# Antibody substitutions against photosystem II extrinsic protein V

The target is photosystem II extrinsic protein V from Cyanidium caldarium.

Target sequence: IEVAKDTNGGILNIAPEQLKRGKRLFNSHCSSCHVGGITKTNPNIGLDLESLSLATPPRNNLDALVDYMKNPTTYDGSESIAQIHPSIASSDIFPKMRDLSEDDLYAIAAHILTQPQIQAEKWGGGKIYYTKRSM

Starting Fv, each chain numbered sequentially: VH: EVQLVQSGAEVKKPGSSVKVSCKASGGTSDNYYVSWVRQAPGQGLEWMGAIISKFGSTNYAQKFQGRVTITADESTSTAYMELSSLRSEDTAVYYCARVDSPQDLNLYWGQGTLVTVSS VL: NFMLTQPHSVSESPGKTVTISCTRSSGSIKNAYVQWYQQRPGSAPTTVIYESNKRPSGVPDRFSGSIDSSSNSASLTISGLKTEDEADYYCQSVDFRHSSYIFGGGTKLTVL

Computed backbone of the complex, before any changes:
Amino acid sequence: IEVAKDTNGGILNIAPEQLKRGKRLFNSHCSSCHVGGITKTNPNIGLDLESLSLATPPRNNLDALVDYMKNPTTYDGSESIAQIHPSIASSDIFPKMRDLSEDDLYAIAAHILTQPQIQAEKWGGGKIYYTKRSM
Amino acid sequence: EVQLVQSGAEVKKPGSSVKVSCKASGGTSDNYYVSWVRQAPGQGLEWMGAIISKFGSTNYAQKFQGRVTITADESTSTAYMELSSLRSEDTAVYYCARVDSPQDLNLYWGQGTLVTVSS
Amino acid sequence: NFMLTQPHSVSESPGKTVTISCTRSSGSIKNAYVQWYQQRPGSAPTTVIYESNKRPSGVPDRFSGSIDSSSNSASLTISGLKTEDEADYYCQSVDFRHSSYIFGGGTKLTVL
């Protein structure tokens, strides 16, 4: 499963050990707000590749997601939101973040970026189910 | 229970290429991960790169970027590693190693293929 | 990338216990998955520990693995040493930034 490393066209396939670690860490540190790749506090901006690509800076690559988890910003990139979003910078407020090394952040980022290939439209605000009314 | 059988030993001249095969039997997944690792005489293990078989996606160690090509043929359950522009320093035993399932990260090893590069 | 450093050699008598260390040079090993491979002379490696402390089927329970966060190292412990345990042992982990495998330099175990 391939993900973008950075904005320069670098691409990585992700080792299975990294995927397994990332899934575990995502579930323990992120899924309370981001289960299924959504954002419970703002359902219009999920963790799908389109939402990540339209952020400022774009967050659809490993390095940019790791930077976000270190120093989170508003979607337009204009302000820090470390006081209200778990991050390394705000680990005094969000103590679960103290347990995460830089490797752990790369594992979480790999989990997020591989889910579109695994779950398709179900990740990040895809349909929960379709309506049967038309048929 | 996965068994990996590699192609036989090869003797190559500097500047040529070698392609080593790795055939799996007993595997249970169609989406497996195969690493290639080499070992020069008297030396340790050195990772060269890997492929996720189903989509052909690859990741190469920086040292081998541009000289190594890893491929897979799912119809024959065979992975391949090709190393080009061979030098005497490329004399080594080349191993394939496979993670068969995302639920069990145990690595199964092939028997190794000796590649000797000499003029 | 980080490096994994192992002692060049260790030796011990049959029936005794040996521990082989694997020290990570940068970044924390605390949450890493560390694998251990045994390679007898003339043979391919085989896995004796994966995911830091799990044994593949067929590997005796006298092989065990652990992580020590204070020394930033992993350890392979072999108790009840047998002459067939004489081999080279390699640790391995994954650099998650590059999603690449990193091998230790290897340790030659001699059973006297």
């Amino acid at each position: 499963i391939e993900v973008a490393k950075d904005t320069n066209g670098g691409i990585l396939n992700i080792a299975p050990e990294q995927l397994k670690r990332g899934k575990r860490l995502f579930n323990s540190h992120c899924s309370s707000c981001h289960v299924g790749g959504i954002t419970k506090t703002n359902p219009n901006i999920g963790l799908d590749l389109e939402s990540l690509s339209l952020a400022t800076p774009p967050r659809n690559n490993l390095d940019a997601l790791v930077d976000y988890m270190k120093n989170p910003t508003t979607y337009d990139g204009s302000e820090s939101i470390a006081q209200i979003h778990p991050s390394i910078a705000s680990s005094d407020i969000f103590p679960k973040m103290r347990d995460l090394s830089e490797d752990d952040l790369y594992a979480i980022a790999a989990h997020i970026l591989t889910q579109p290939q695994i779950q398709a439209e179900k990740w990040g605000g895809g349909k929960i189910y379709y309506t049967k009314r038309s048929m | 229970e996965v068994q990996l059988v590699q192609s036989g030993a090869e003797v190559k001249k500097p500047g040529s290429s070698v392609k080593v095969s790795c055939k799996a039997s007993g595997g249970t997944s169609d989406n497996y991960y195969v690493s290639w690792v080499r070992q020069a005489p008297g030396q340790g293990l050195e990772w060269m790169g890997a492929i996720i078989s189903k989509f052909g996606s690859t990741n190469y160690a920086q040292k081998f970027q541009g000289r190594v090509t890893i491929t897979a043929d799912e119809s024959t359950s065979t992975a391949y590693m090709e190393l080009s522009s061979l030098r005497s320093e490329d004399t080594a035993v080349y191993y394939c190693a496979r993670v068969d399932s995302p639920q069990d990260l145990n690595l199964y090893w092939g028997q190794g293929t000796l590649v000797t590069v000499s003029s | 990338n980080f490096m994994l450093t192992q002692p060049h050699s260790v030796s011990e008598s049959p029936g005794k216990t040996v521990t082989i260390s694997c020290t990570r040079s940068s970044g924390s090993i605390k949450n890493a998955y560390v694998q251990w491979y045994q390679q007898r002379p003339g043979s391919a490696p085989t896995t004796v520990i994966y995911e830091s402390n799990k044994r593949p089927s067929g590997v005796p329970d006298r092989f065990s693995g652990s992580i020590d966060s204070s020394s930033n190292s992993a350890s392979l412990t072999i108790s009840g040493l047998k002459t067939e345990d004489e081999a080279d042992y390699y640790c391995q982990s994954v650099d998650f930034r590059h999603s690449s495998y990193i091998f230790g330099g290897g340790t030659k175990l001699t059973v006297l």

All structures and binding effects here are computed, and only experiments could confirm them.

## VH I52V/V99I and VL F96T/R97F

Does this design lose or gain affinity relative to the starting Fv?

Prediction: It loses a great deal, and no reliable pose emerges. Originally, VH I52 rests on target N13, VH V99 on target P16 and VL R97 on target Y106, while VL F96 lies across target E17, Q18, R21, D103 and A107. Losing that ring may be costly, but no substitution is isolated. The starting Fv remains the template, meaning the best design so far.

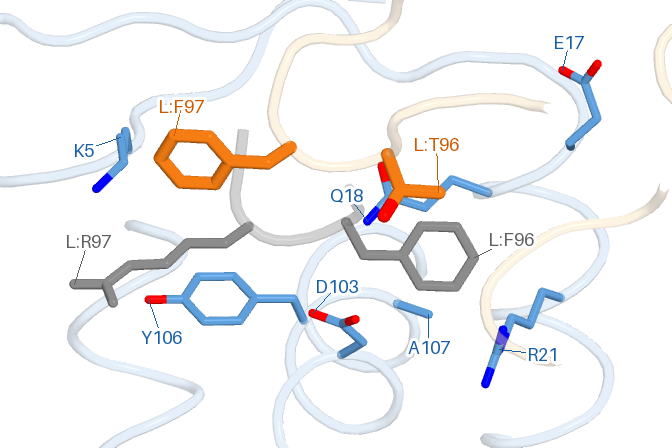
VL F96T/R97F, with old side chains gray, new ones orange and target residues, including Q18, R21 and Y106, blue. Here and below, any dashes link polar atoms that lie close in one sampled model; the discussion ignores those that don't recur across predictions.

## VL F96Y

Is VL F96Y harmful or helpful?

Prediction: Helpful, apparently. This CDR-L3 tyrosine keeps the backbone hydrogen bond to target Q18 and the packing against target Q18, R21, D103 and A107, but leaves target E17. Its hydroxyl finds no evident partner, so the contacts do not explain the gain. VL Y96 enters the template.

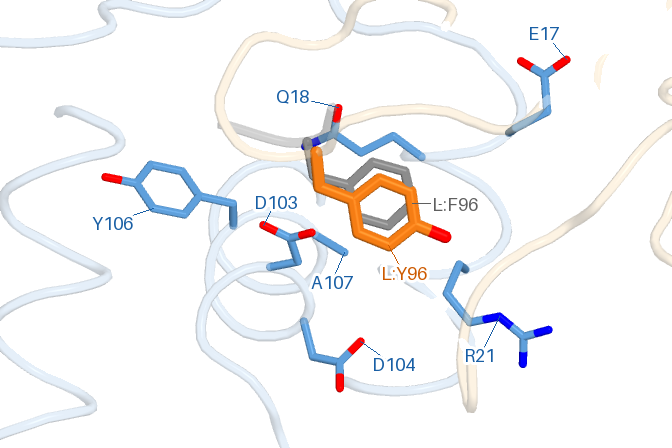
VL F96Y among target E17, Q18, R21, D103 and A107.

## VH Y33F

Would VH Y33F be a gain or a loss for binding?

Prediction: A loss. Either ring in CDR-H1 sits against target A15 and P16. Elsewhere, VH S57 shifts its packing from target E2 to N13, and VL N31 stops packing against target R21. The hydroxyl may matter indirectly, and the template keeps it.

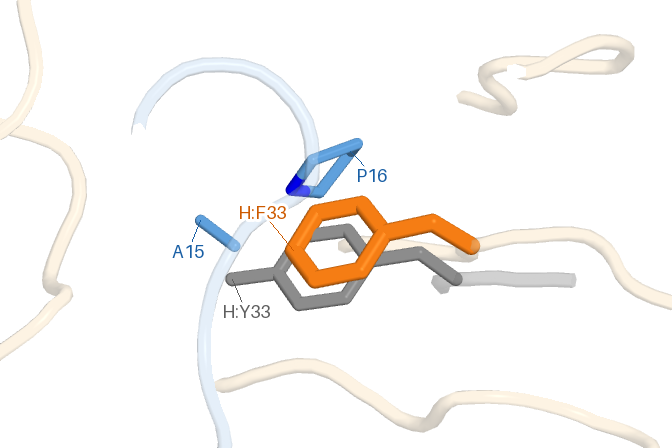
VH Y33F beside target A15 and P16.

## VH N31F and VL Y96S/H98S/Y101R

Plainly, do these substitutions help or harm binding?

Prediction: They harm it severely, leaving no dependable pose. In the template, VH N31 and VL H98 have little or no target contact, whereas VL Y96 packs broadly and VL Y101 both rests against and hydrogen-bonds to target E17. Removing these tyrosines is the likelier cause, though their effects cannot be separated. The template stands.

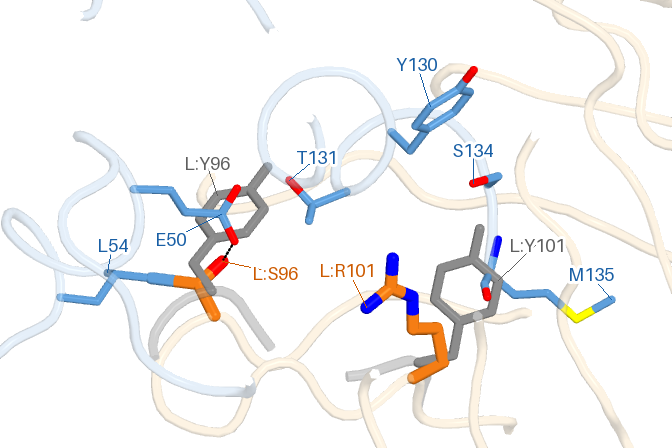
VL Y96S/Y101R, with the old binder laid onto the new pose near target E50, L54, Y130 and M135.

## VH I52T and VL N31R/Y96L/S99T

Does this combination help, hurt or come out neutral?

Prediction: It probably hurts. VH T52 gains a hydrogen bond to target N13. VL R31 forms a salt bridge with target D104 but loses the backbone hydrogen bond to target R21. VL L96 no longer reaches target A107, and VL T99 drops the hydrogen bonds to target A15 and Q18. These losses may outweigh the gains, and nothing is carried forward.

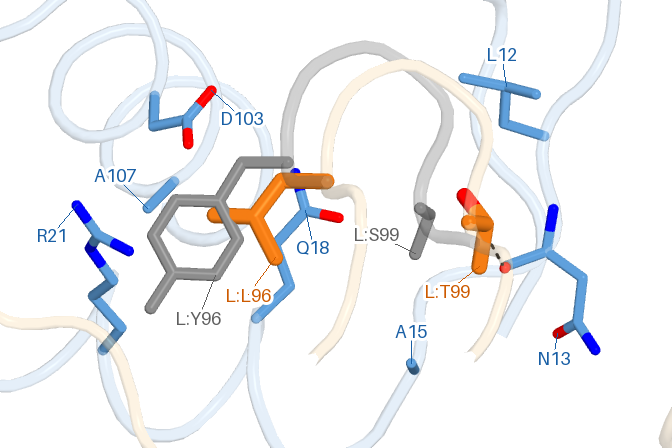
VL Y96L/S99T with target N13, A15, Q18, R21 and A107.

## VH P102F and VL N31S/Y96F

How would these substitutions change engagement with the target?

Prediction: They strengthen it. VH P102 in CDR-H3 only grazes target K20, whereas phenylalanine lies against target P16 and L19, a nonpolar patch suited to a ring. VL S31 gives up asparagine's packing, keeps hydrogen bonds to target R21 and D104, and also bonds to target S101. VL F96 regains target E17.

The added nonpolar contact is a plausible contributor, but the gain belongs to the set and does not show that phenylalanine beats tyrosine at VL 96. All three enter the template.

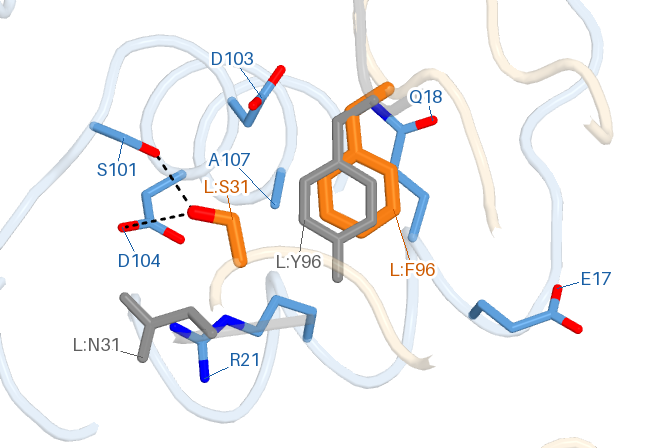
VL N31S/Y96F with target E17, R21, S101, D103 and D104.

## VH S57Y

Does VH S57Y lose or gain affinity relative to the template?

Prediction: It loses affinity. The CDR-H2 serine uses its hydroxyl to bond with target N13 and the backbone of target I1. Tyrosine packs against target I1, E2 and N13 but keeps only the hydrogen bond from its own backbone to N13. A short polar side chain seems to fit better, and serine stays.

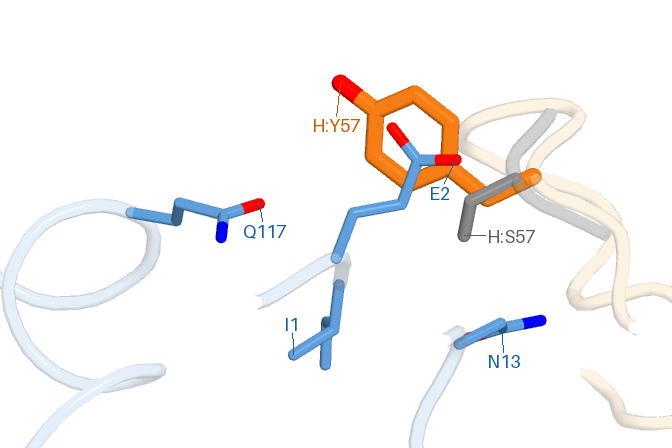
VH S57Y near target I1, E2 and N13.

## VH Q103D

Is VH Q103D harmful or helpful?

Prediction: Neither, apparently. This CDR-H3 residue hydrogen-bonds to target K20 through its backbone, which aspartate can do as well. The new negative charge forms no salt bridge, and the template keeps glutamine.

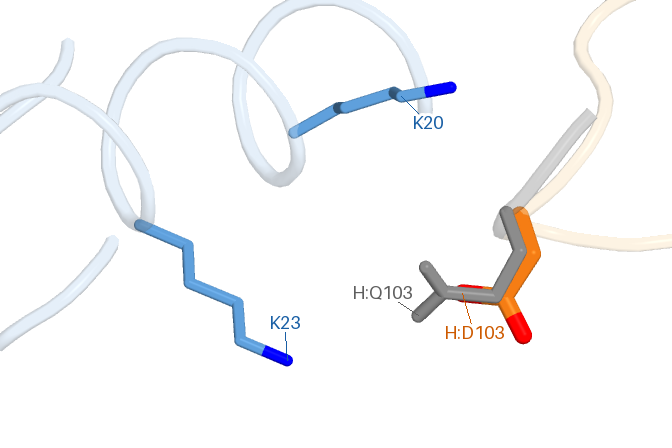
VH Q103D near target K20 and K23.

## VL S99T

Would VL S99T be a gain or a loss for binding?

Prediction: A loss. The CDR-L3 serine hydrogen-bonds to target Q18 and the backbone of target N13 and A15. Threonine keeps only the N13 bond while adding contact with target L12, and VL R97 loses its salt bridge to target E102. The extra methyl may disturb the loop's fit, though the cause is uncertain. Serine stays.

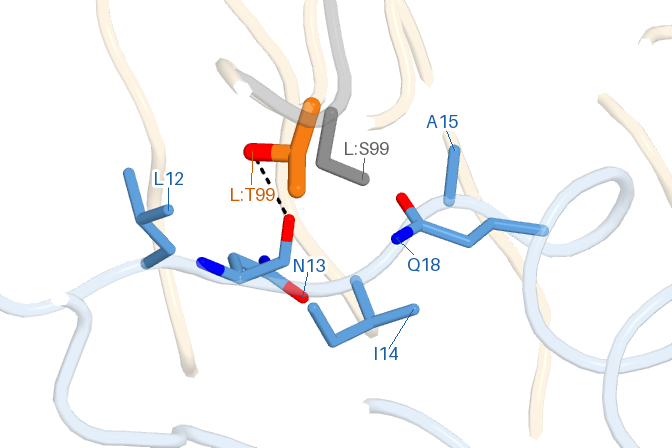
VL S99T with target L12, N13, I14, A15 and Q18.

## VH F55Y/Q103D/L107W

Put simply, does VH F55Y/Q103D/L107W help or harm binding?

Prediction: Neither, really. VH 55 still rests on target I1, and VH 103 retains its backbone bond to target K20. VH W107 hydrogen-bonds to target E17, where leucine has no lasting contact, but VH V99 loses target P16. These changes may cancel, and the template is unchanged.

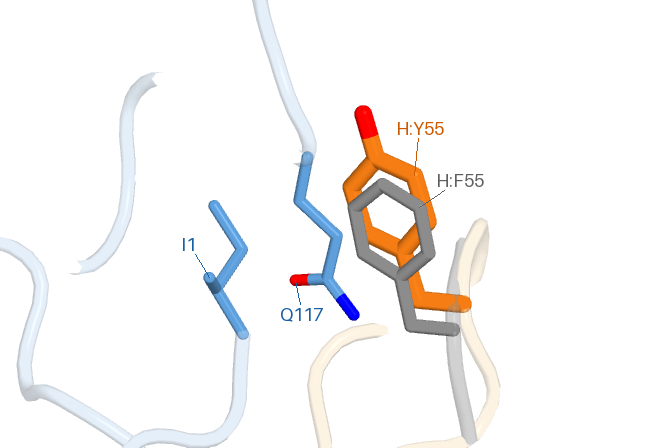
VH F55Y near target I1 and Q117.

## VH I52T/F55Y/V99L and VL S28N

How does this design rate: helps, hurts or neutral?

Prediction: It helps. VH T52 replaces packing against target N13 with a hydrogen bond, a natural match for an amide. The others keep their partners: VH Y55 meets target I1, VH L99 meets target P16, and the backbone of VL N28 bonds to target D103. The new bond or leucine's greater reach could contribute, but neither is tested alone. All four join the template.

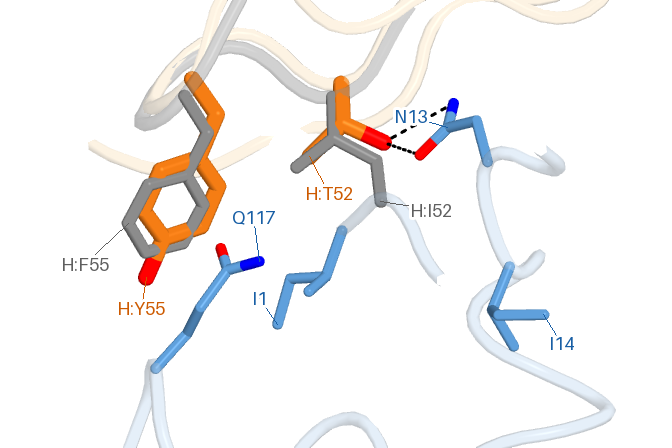
VH I52T/F55Y with target I1, N13, I14 and Q117.

## VL K30W/F96Y/S99T

How would VL K30W/F96Y/S99T change engagement?

Prediction: It weakens engagement. VL 30 merely brushes target R21 as either residue, and VL Y96 again leaves target E17. VL T99 keeps serine's hydrogen bonds this time, while VH S57 loses its side-chain bond to target N13. Threonine is a suspect because it is unfavorable alone, but the contacts do not settle the matter. The template stands.

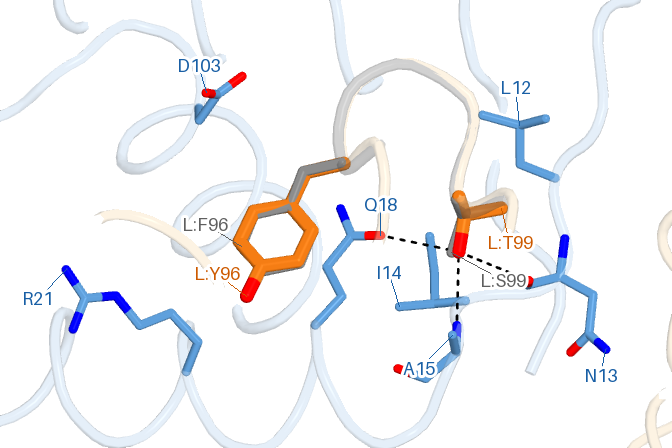
VL F96Y/S99T with target N13, A15, Q18, R21 and D103.

## VL S99V

Does the VL S99V design lose or gain affinity?

Prediction: Neither gain nor loss. Valine gives up serine's hydrogen bonds and packs against target L12, I14 and A15, while VH N59 gains a bond to the backbone of target N13. These contacts may compensate, so lost hydrogen bonds alone cannot account for threonine's poorer showing. The template keeps serine.

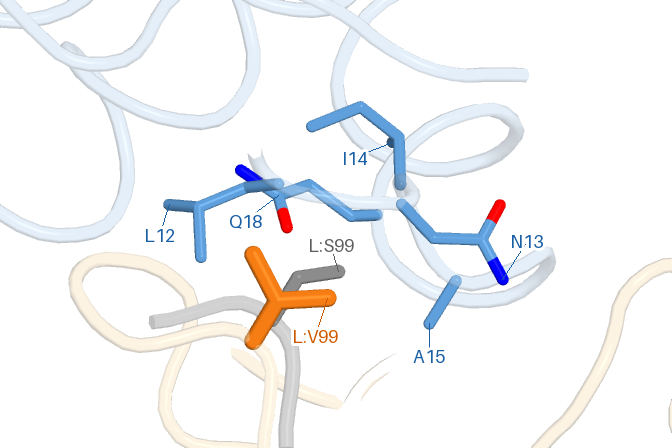
VL S99V with target L12, N13, I14, A15 and Q18.

## VH S57L

Is VH S57L harmful or helpful?

Prediction: Harmful, apparently. Like tyrosine, leucine lies against target I1, E2 and N13 and retains the backbone bond to N13, but loses the side-chain bond. VL S99 also loses its bond to the backbone of target N13. Extra bulk again seems a poor trade for a well-placed hydroxyl, and serine stays.

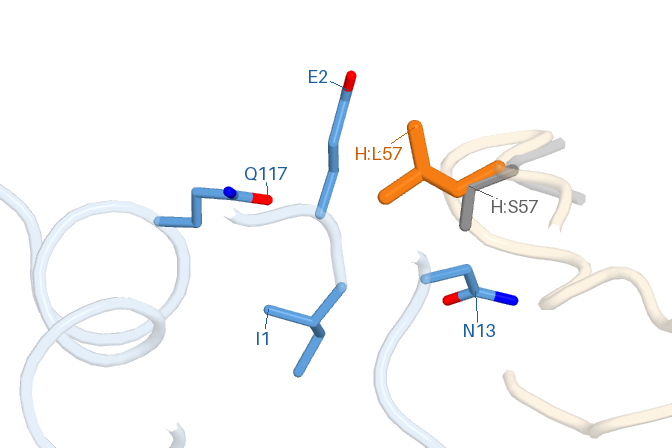
VH S57L near target I1, E2 and N13.

## VH Y55F and VL S31R/F96L/S99T

Would this combination be a gain or a loss for binding?

Prediction: A large loss, with no trustworthy pose to inspect. The template has VH Y55 against target I1, VL S31 bonded to target S101 and D104, VL F96 spread around target Q18 and R21, and VL S99 bonded along the target backbone. Disturbing these VL sites together may be too much, although no single substitution can be blamed. The template stands.

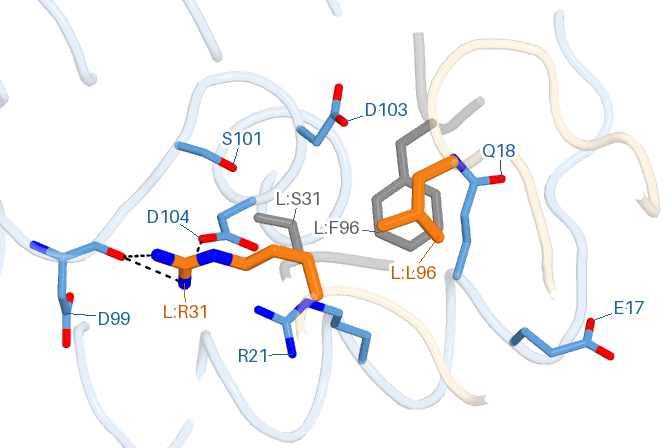
VL S31R/F96L with target Q18, R21, S101, D103 and D104.

## The best design

The top design carries VH I52T/F55Y/V99L/P102F and VL S28N/N31S, with VL 96 back at phenylalanine. It is predicted to bind far better than the start, with a confidently modelled interface.

Final sequence: VH: EVQLVQSGAEVKKPGSSVKVSCKASGGTSDNYYVSWVRQAPGQGLEWMGAITSKYGSTNYAQKFQGRVTITADESTSTAYMELSSLRSEDTAVYYCARLDSFQDLNLYWGQGTLVTVSS VL: NFMLTQPHSVSESPGKTVTISCTRSSGNIKSAYVQWYQQRPGSAPTTVIYESNKRPSGVPDRFSGSIDSSSNSASLTISGLKTEDEADYYCQSVDFRHSSYIFGGGTKLTVL

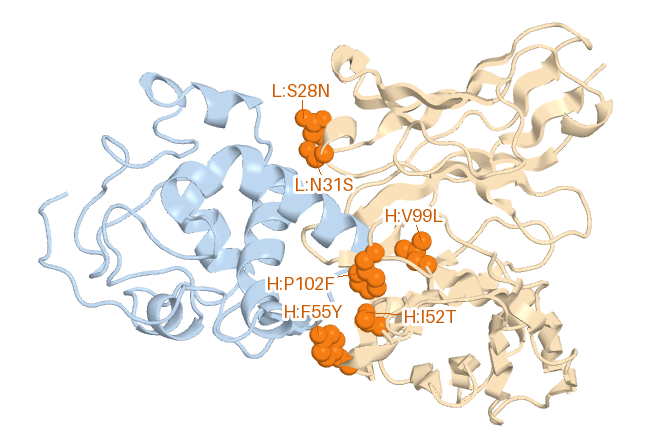
The whole final complex, with the target pale blue, the binder pale orange and side chains that differ from the start as orange spheres.

## What this target wants from a binder

The predictions favor an aromatic ring at VL 96, spanning the target helices that carry Q18, R21, D103 and A107. Phenylalanine and tyrosine both serve, with tyrosine ahead in the only direct comparison. Around it, VL Y33, VL Y101 and VH L105 cover target E17, while VL E51 and VL R24 form salt bridges with target K20 and D103, respectively.

Nonpolar side chains at VH 99 and 102, alongside VH Y33, appear to suit the patch around target P16. Small hydrogen-bonding residues are favored at VH 52 and 57 facing target N13, and at VL 31 facing target S101 and D104. Among these positions, only VH 33 and 57 are tested singly. VL 99 accepts serine or valine.

The predictions argue against bulky residues at VH 57, phenylalanine at VH 33 and threonine at VL 99. Designs with arginine at VL 31 or no ring at VL 96 also fare poorly, though always in combination with other substitutions.